# Substitutions in a minibinder against a CheW-like domain

The target is a CheW-like domain-containing protein from a Chloroflexota bacterium.

Target sequence: METETEHFVEAPPILEAPPEPETPRSTGVLVEIVMDSFRVRGELFAPGVPRRLVDILNVNDMTYYTMNSGTLDDPLNPEAETKAFDVIQLDRSGILFAITRGEVHKPDPFEVVRKKPVPSIVVLPGYEATGYLHLMPEADPKLVPIVSDHHFVPFTNVIVTADKGRAQVWREPLLIVNMARALFYGKPTGESI

Starting binder: MSRFRLLDYESLEEFRRDNRQAYAELGDFADIARDLFAAEAEAMGVELDLERRPGESDDEYVDRLIEEGWEKFTEAAERAA

All structures and binding effects here are computed rather than measured, and they may be mistaken.

## Step 1: Y9F + A22L + E25I + D35N

The starting binder is the template, the design against which a variant is compared. What happens when it receives Y9F + A22L + E25I + D35N?

Result: The variant ranks lower, and the template stays. The substitutions remove a hydroxyl and two negative charges and enlarge an alanine. Neither design has a reliable placement on the target, so contacts cannot explain the difference.

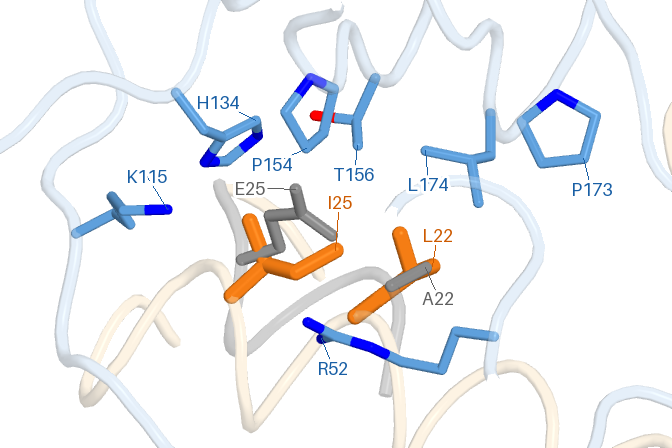
Binder substitutions E25I and A22L near target R52, P173 and L174, with the old binder laid onto the new pose (old side chains gray, new ones orange, target residues blue). These views use one predicted model apiece and draw its polar contacts as dashes; only those that persist from model to model count as bonds in the text.

## Step 2: R3F + F4L + Q21Y + A22I

How does the binder fare with R3F + F4L in helix 1 and Q21Y + A22I in helix 2?

Result: Predicted binding is improved, and this variant becomes the template. A defined pose now appears. Binder Y21 hydrogen-bonds to the backbone of target T100 and lies against P173 and L174, while binder I22 rests on target T156 and P173. Binder F3 and L4 make no consistent contact in this model. Larger hydrophobic groups on helix 2 plausibly suit this mostly nonpolar patch, though no substitution is tested alone.

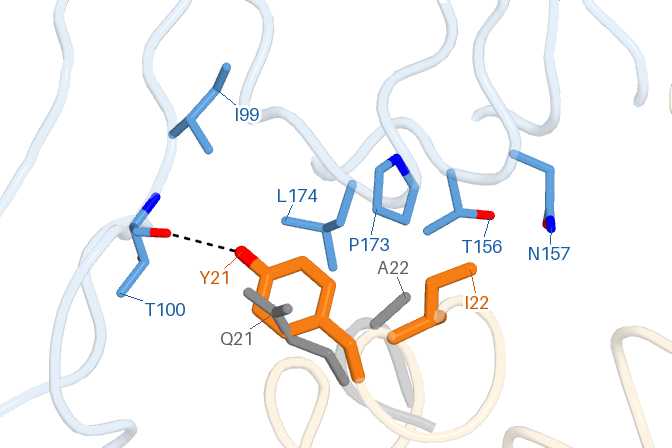
Binder Q21Y and A22I with target T100, T156, P173 and L174.

## Step 3: M1F + R5W + D8E + L36F

What follows from three new aromatic rings and a longer acid, M1F + R5W + D8E + L36F?

Result: The design ranks far lower and is dropped. In the template, binder M1 touches target P119 and P188, R5 lies along target N157 and I159, and the backbone of D8 bonds to target R171. Binder L36 in helix 3 nestles against target P117, Y132 and H134. The variant has no dependable pose. The rings may crowd these sites, but the cause cannot be singled out.

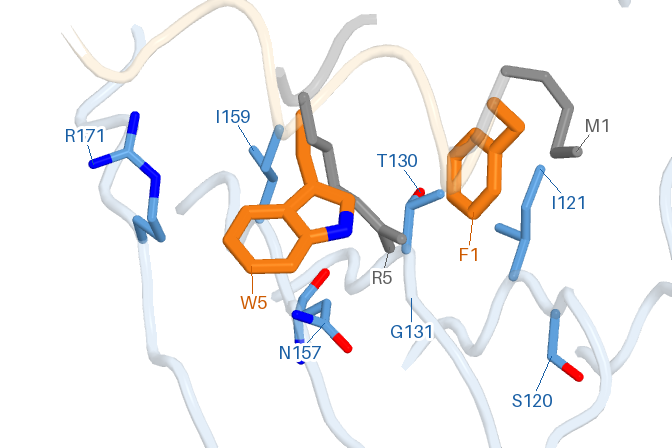
Binder M1F and R5W near target T130, N157 and I159, with the variant laid onto the earlier pose.

## Step 4: A43L

Does A43L, in helix 3, make a difference?

Result: It is expected to enhance affinity, and L43 joins the template. The alanine had no lasting contact, whereas the leucine just reaches target Y132 and G190. Elsewhere, binder D35 gains a salt bridge to target R114. The longer side chain may extend the hydrophobic face of the helix and help it settle, since the direct contact alone is slight.

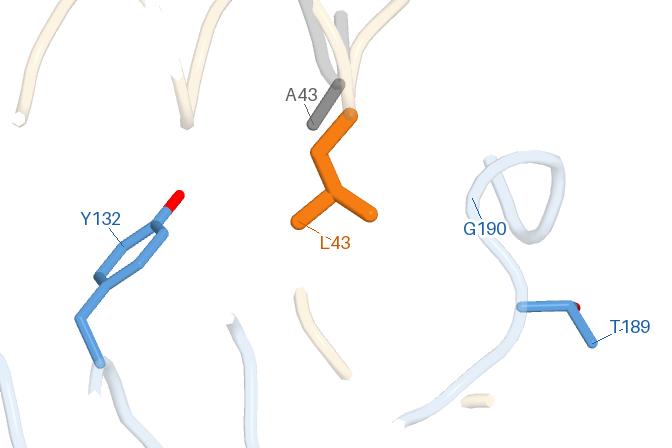
Binder A43L with target Y132, T189 and G190.

## Step 5: L26Q + D28E + E42N + L43A

Where does the combination L26Q + D28E + E42N + L43A lead?

Result: Predicted binding is sharply reduced, so the template is kept. Binder L26 in helix 2 had sat against target H134, P154 and L174, with its backbone bonded to R52. Binder D28 only grazed target V112, and E42 had no regular partner. The variant cannot be placed reliably. Making position 26 polar and undoing A43L are both plausible causes.

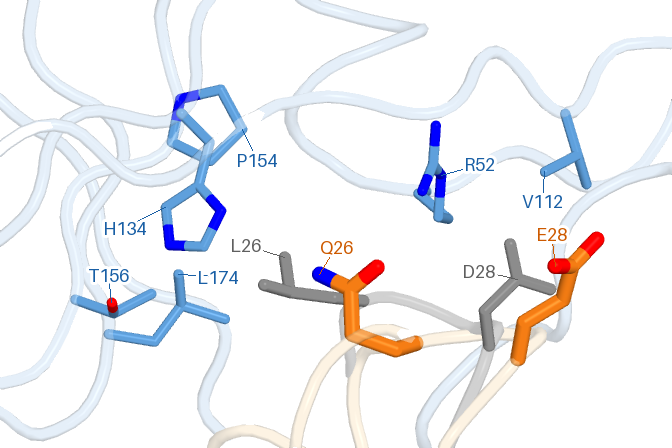
Binder L26Q and D28E near target V112, H134, P154 and L174, with the variant laid onto the earlier pose.

## Step 6: R5G

What does R5G, which removes a side chain from helix 1, do?

Result: The variant ranks lower and is set aside. The arginine hydrogen-bonded to the backbone of target N157 and lay against I159, while glycine only brushes N157 and R171. Binder F3 also leaves target P119, T130 and G131. New hydrogen bonds, from binder S2 to target N157 and binder Y9 to target R171, evidently do not compensate. Glycine may also loosen the helix.

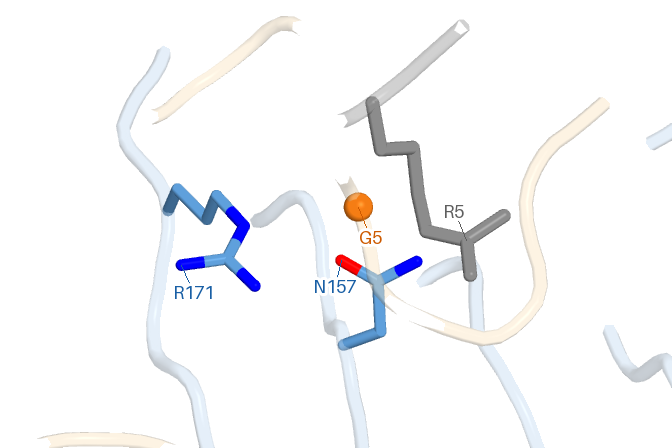
Binder R5G with target N157 and R171, the old binder laid onto the new pose.

## Step 7: F3L + R5G + A24N + E67R

How does that glycine fare as part of F3L + R5G + A24N + E67R?

Result: Predicted binding is essentially unchanged, and the template stays. Binder L3 lacks the phenylalanine's contacts with target P119, T130, G131 and P188, and G5 again gives up the arginine's. However, binder N24 sits more fully on target V104 than alanine did, L4 reaches target Y132, and Y23 hydrogen-bonds to target K106. Position 67 stays off the interface. Gains may offset losses here, so the cost of R5G seems to depend on context.

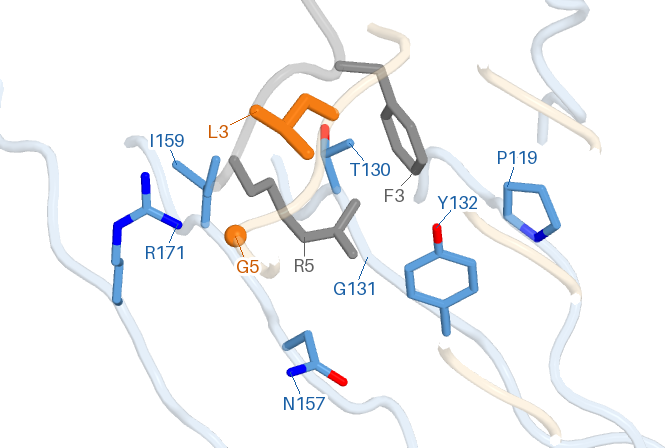
Binder F3L and R5G with target P119, T130, N157 and R171.

## Step 8: L26T

What is the effect of L26T alone?

Result: It is expected to reduce affinity greatly and is not kept. The leucine's fit against target H134, P154 and L174 gives way to an uncertain pose. Threonine is shorter, more polar and branched next to the backbone, so it probably cannot fill the same space. This single substitution shows how much position 26 matters.

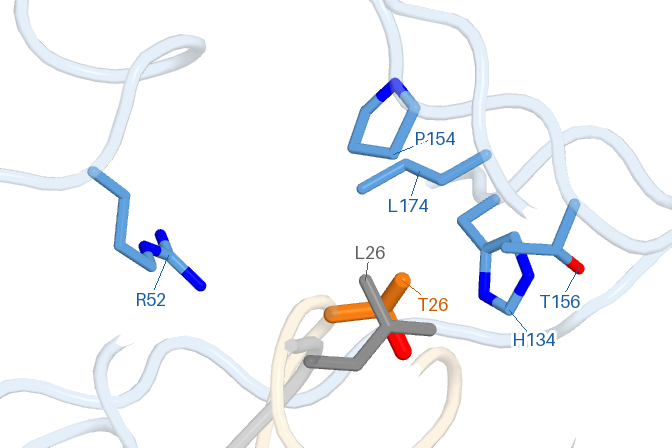
Binder L26T with target R52, H134, P154 and L174.

## Step 9: E14D + Y21T + E25L + A80Q

What comes of E14D + Y21T + E25L in helix 2, together with A80Q in helix 4?

Result: This design ranks much lower, and the template is retained. Binder E14 had formed a salt bridge with target R171, Y21 had engaged target T100, P173 and L174, and E25 had lain on target V104 and L174. Binder A80 was away from the interface. No trustworthy pose remains. Shortening residues 14 and 21 could put their partners out of reach, but the effects cannot be separated.

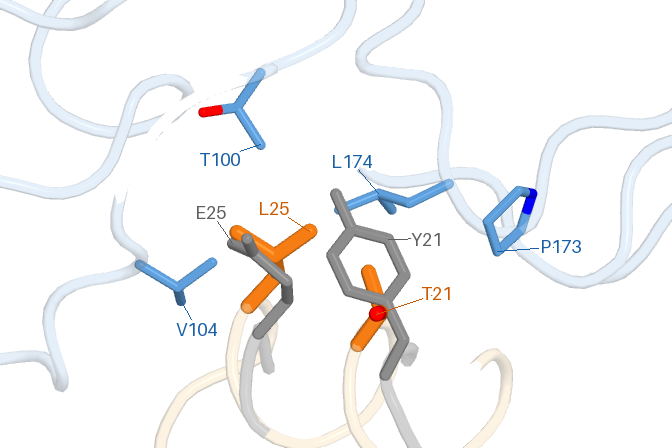
Binder E25L and Y21T with target T100, V104, P173 and L174.

## Step 10: A39F

How does helix 3 respond to A39F?

Result: Predicted binding is reduced, so alanine stays. The phenylalanine keeps the contact with target Y132 and adds P119, but binder E40 loses its backbone hydrogen bond to Y132. The ring may hold the helix away from the target, which would cost more than the extra packing returns.

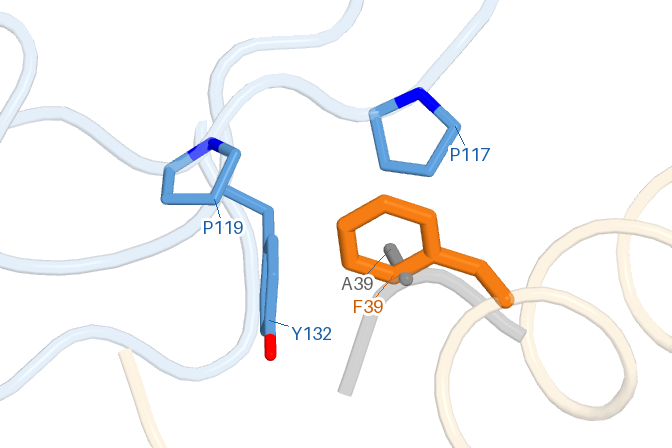
Binder A39F with target P117, P119 and Y132.

## Step 11: E25I

What happens when E25I replaces an acid with a hydrophobic side chain?

Result: The variant ranks lower and is not carried forward. Both residues lie against target V104 and L174, so the contacts do not explain the drop. Hydrophobicity alone is evidently not enough here.

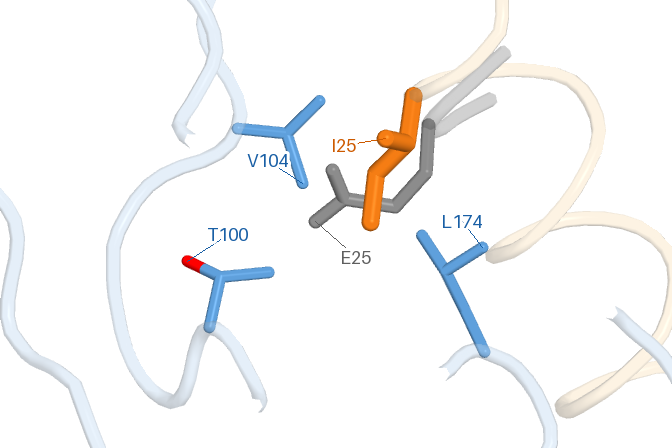
Binder E25I with target T100, V104 and L174.

## Step 12: F3T

What does F3T, near the binder's N-terminus, change?

Result: The design ranks about level with the template, which stays. The ring's contacts with target P119, T130, G131 and P188 disappear, and threonine merely skims target I193. Together with step 7, this suggests that a residue can look well packed yet contribute little.

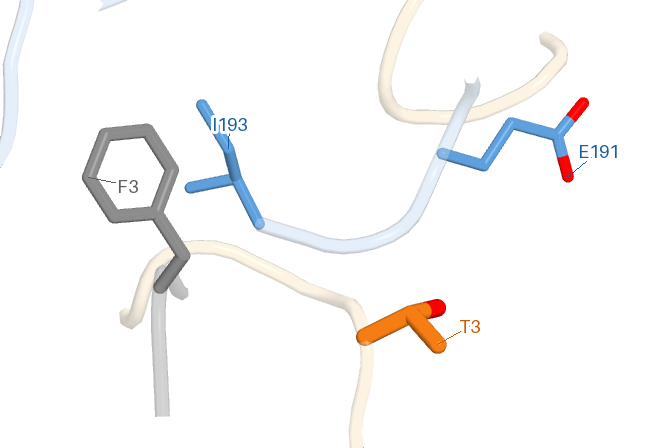
Binder F3T with target E191 and I193, the old binder laid onto the new pose.

## Step 13: D18P + A24T + L26V + A39E

How does the template take D18P + A24T + L26V + A39E?

Result: Predicted binding is greatly reduced, and the variant is discarded. Binder D18 had touched target P173, A24 had grazed V104, and A39 had rested on Y132. The pose is now unreliable. Proline may disrupt helix 2, valine may fall short of leucine's site at target H134, P154 and L174, and glutamate brings bulk and charge to position 39. Any of these could contribute.

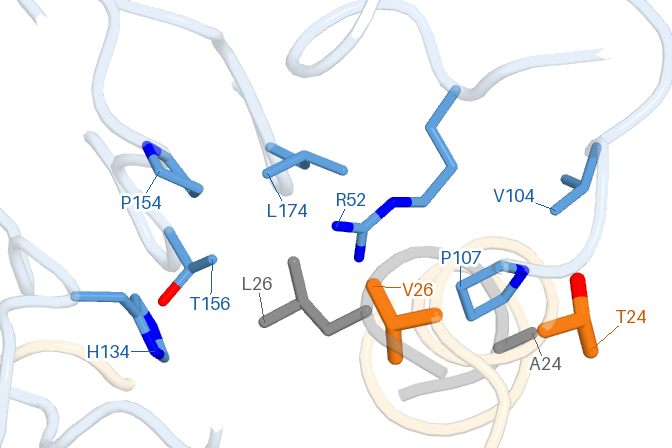
Binder L26V and A24T near target V104, H134, P154 and L174, with the variant laid onto the earlier pose.

## Step 14: L26N

What about L26N, a polar side chain close to leucine in size?

Result: It ranks far lower, and leucine is retained. Asparagine hydrogen-bonds to target H134 but gives up the leucine's packing and its backbone bond to target R52. The losses spread: binder Y21 loses its bond to target T100, E25 leaves V104, and L36 leaves H134. Leucine appears to anchor its neighbours in a way that a polar contact cannot.

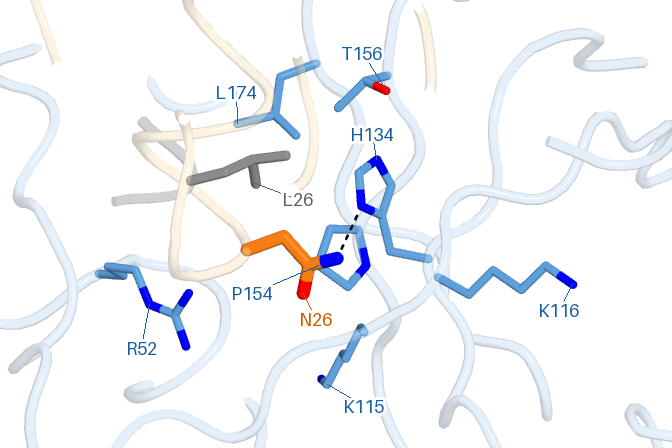
Binder L26N with target R52, H134, P154 and L174.

## Step 15: E25Y

What does E25Y bring to helix 2?

Result: Predicted binding is improved, and this becomes the template. Tyrosine keeps the contacts with target V104 and L174 and extends to R52, V54 and I176. It hydrogen-bonds to the backbone of target L53 and V54, and its own backbone bonds to R52. Binder L4 also meets target Y132, while Y21 and L26 lose their bonds to target T100 and R52, respectively. A long ring with a polar tip seems to reach what isoleucine could not.

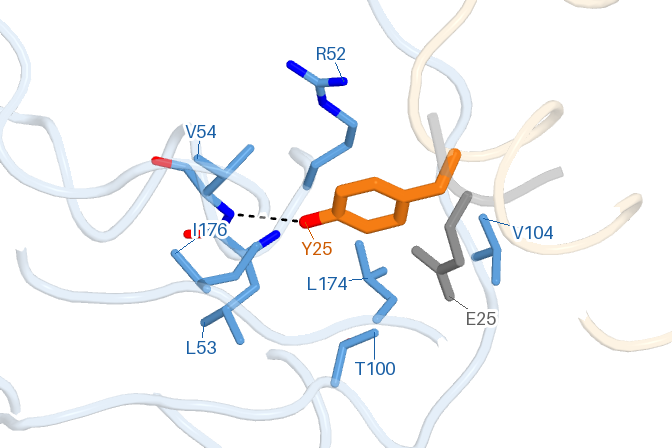
Binder E25Y with target R52, L53, V54, V104, L174 and I176.

## Step 16: A24D + D31G + E40Q + E78R

What is the outcome of A24D + D31G + E40Q + E78R?

Result: The set is expected to enhance affinity and is adopted. Where alanine only grazed target P107, binder D24 forms a salt bridge with target K106. Binder Q40 preserves the glutamate's hydrogen bonds to target Y132, position 31 still just touches target R114, and position 78 remains outside the interface. Binder Y21 regains its bond to target T100 and I32 meets H134, while L4 leaves Y132. The salt bridge is an attractive explanation, but it is not tested alone.

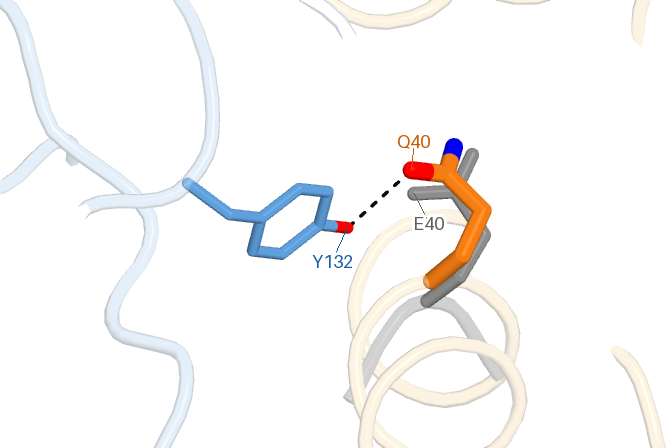
Binder E40Q with target Y132.

## The final design

The best design carries R3F + F4L + Q21Y + A22I + A24D + E25Y + D31G + E40Q + A43L + E78R. It ranks far higher than the start, and its interface is predicted with confidence.

Final binder: MSFLRLLDYESLEEFRRDNRYIYDYLGDFAGIARDLFAAQAELMGVELDLERRPGESDDEYVDRLIEEGWEKFTEAARRAA

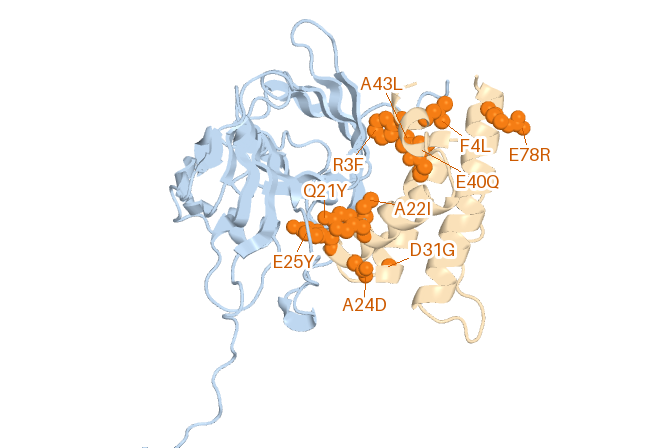
The final complex, with the target pale blue, the binder pale orange and side chains that differ from the start as orange spheres.

## What does this target want from a binder?

The predictions favor an interface carried by helices 2 and 3. On helix 2, the clearest preferences are leucine at 26, against target H134 and P154, and tyrosine at 25, combining hydrophobic packing with hydrogen bonds to target L53 and V54. Binder Y21 and I22 add bulk around target T100, T156 and P173, although their support comes from a combined change.

On helix 3, the favored surface has L36 and L43 flanking a small residue at 39, all against target Y132, with a hydrogen-bonding side chain at 40. Acidic binder residues at 24, 28 and 35 complement target K106 and R114, though none is tested alone. On helix 1, position 3 is tolerant, while arginine at 5 is preferred to glycine.

The predictions argue against shorter or polar residues at 26, isoleucine at 25, a large ring at 39, and added packing that costs a neighbour its hydrogen bond.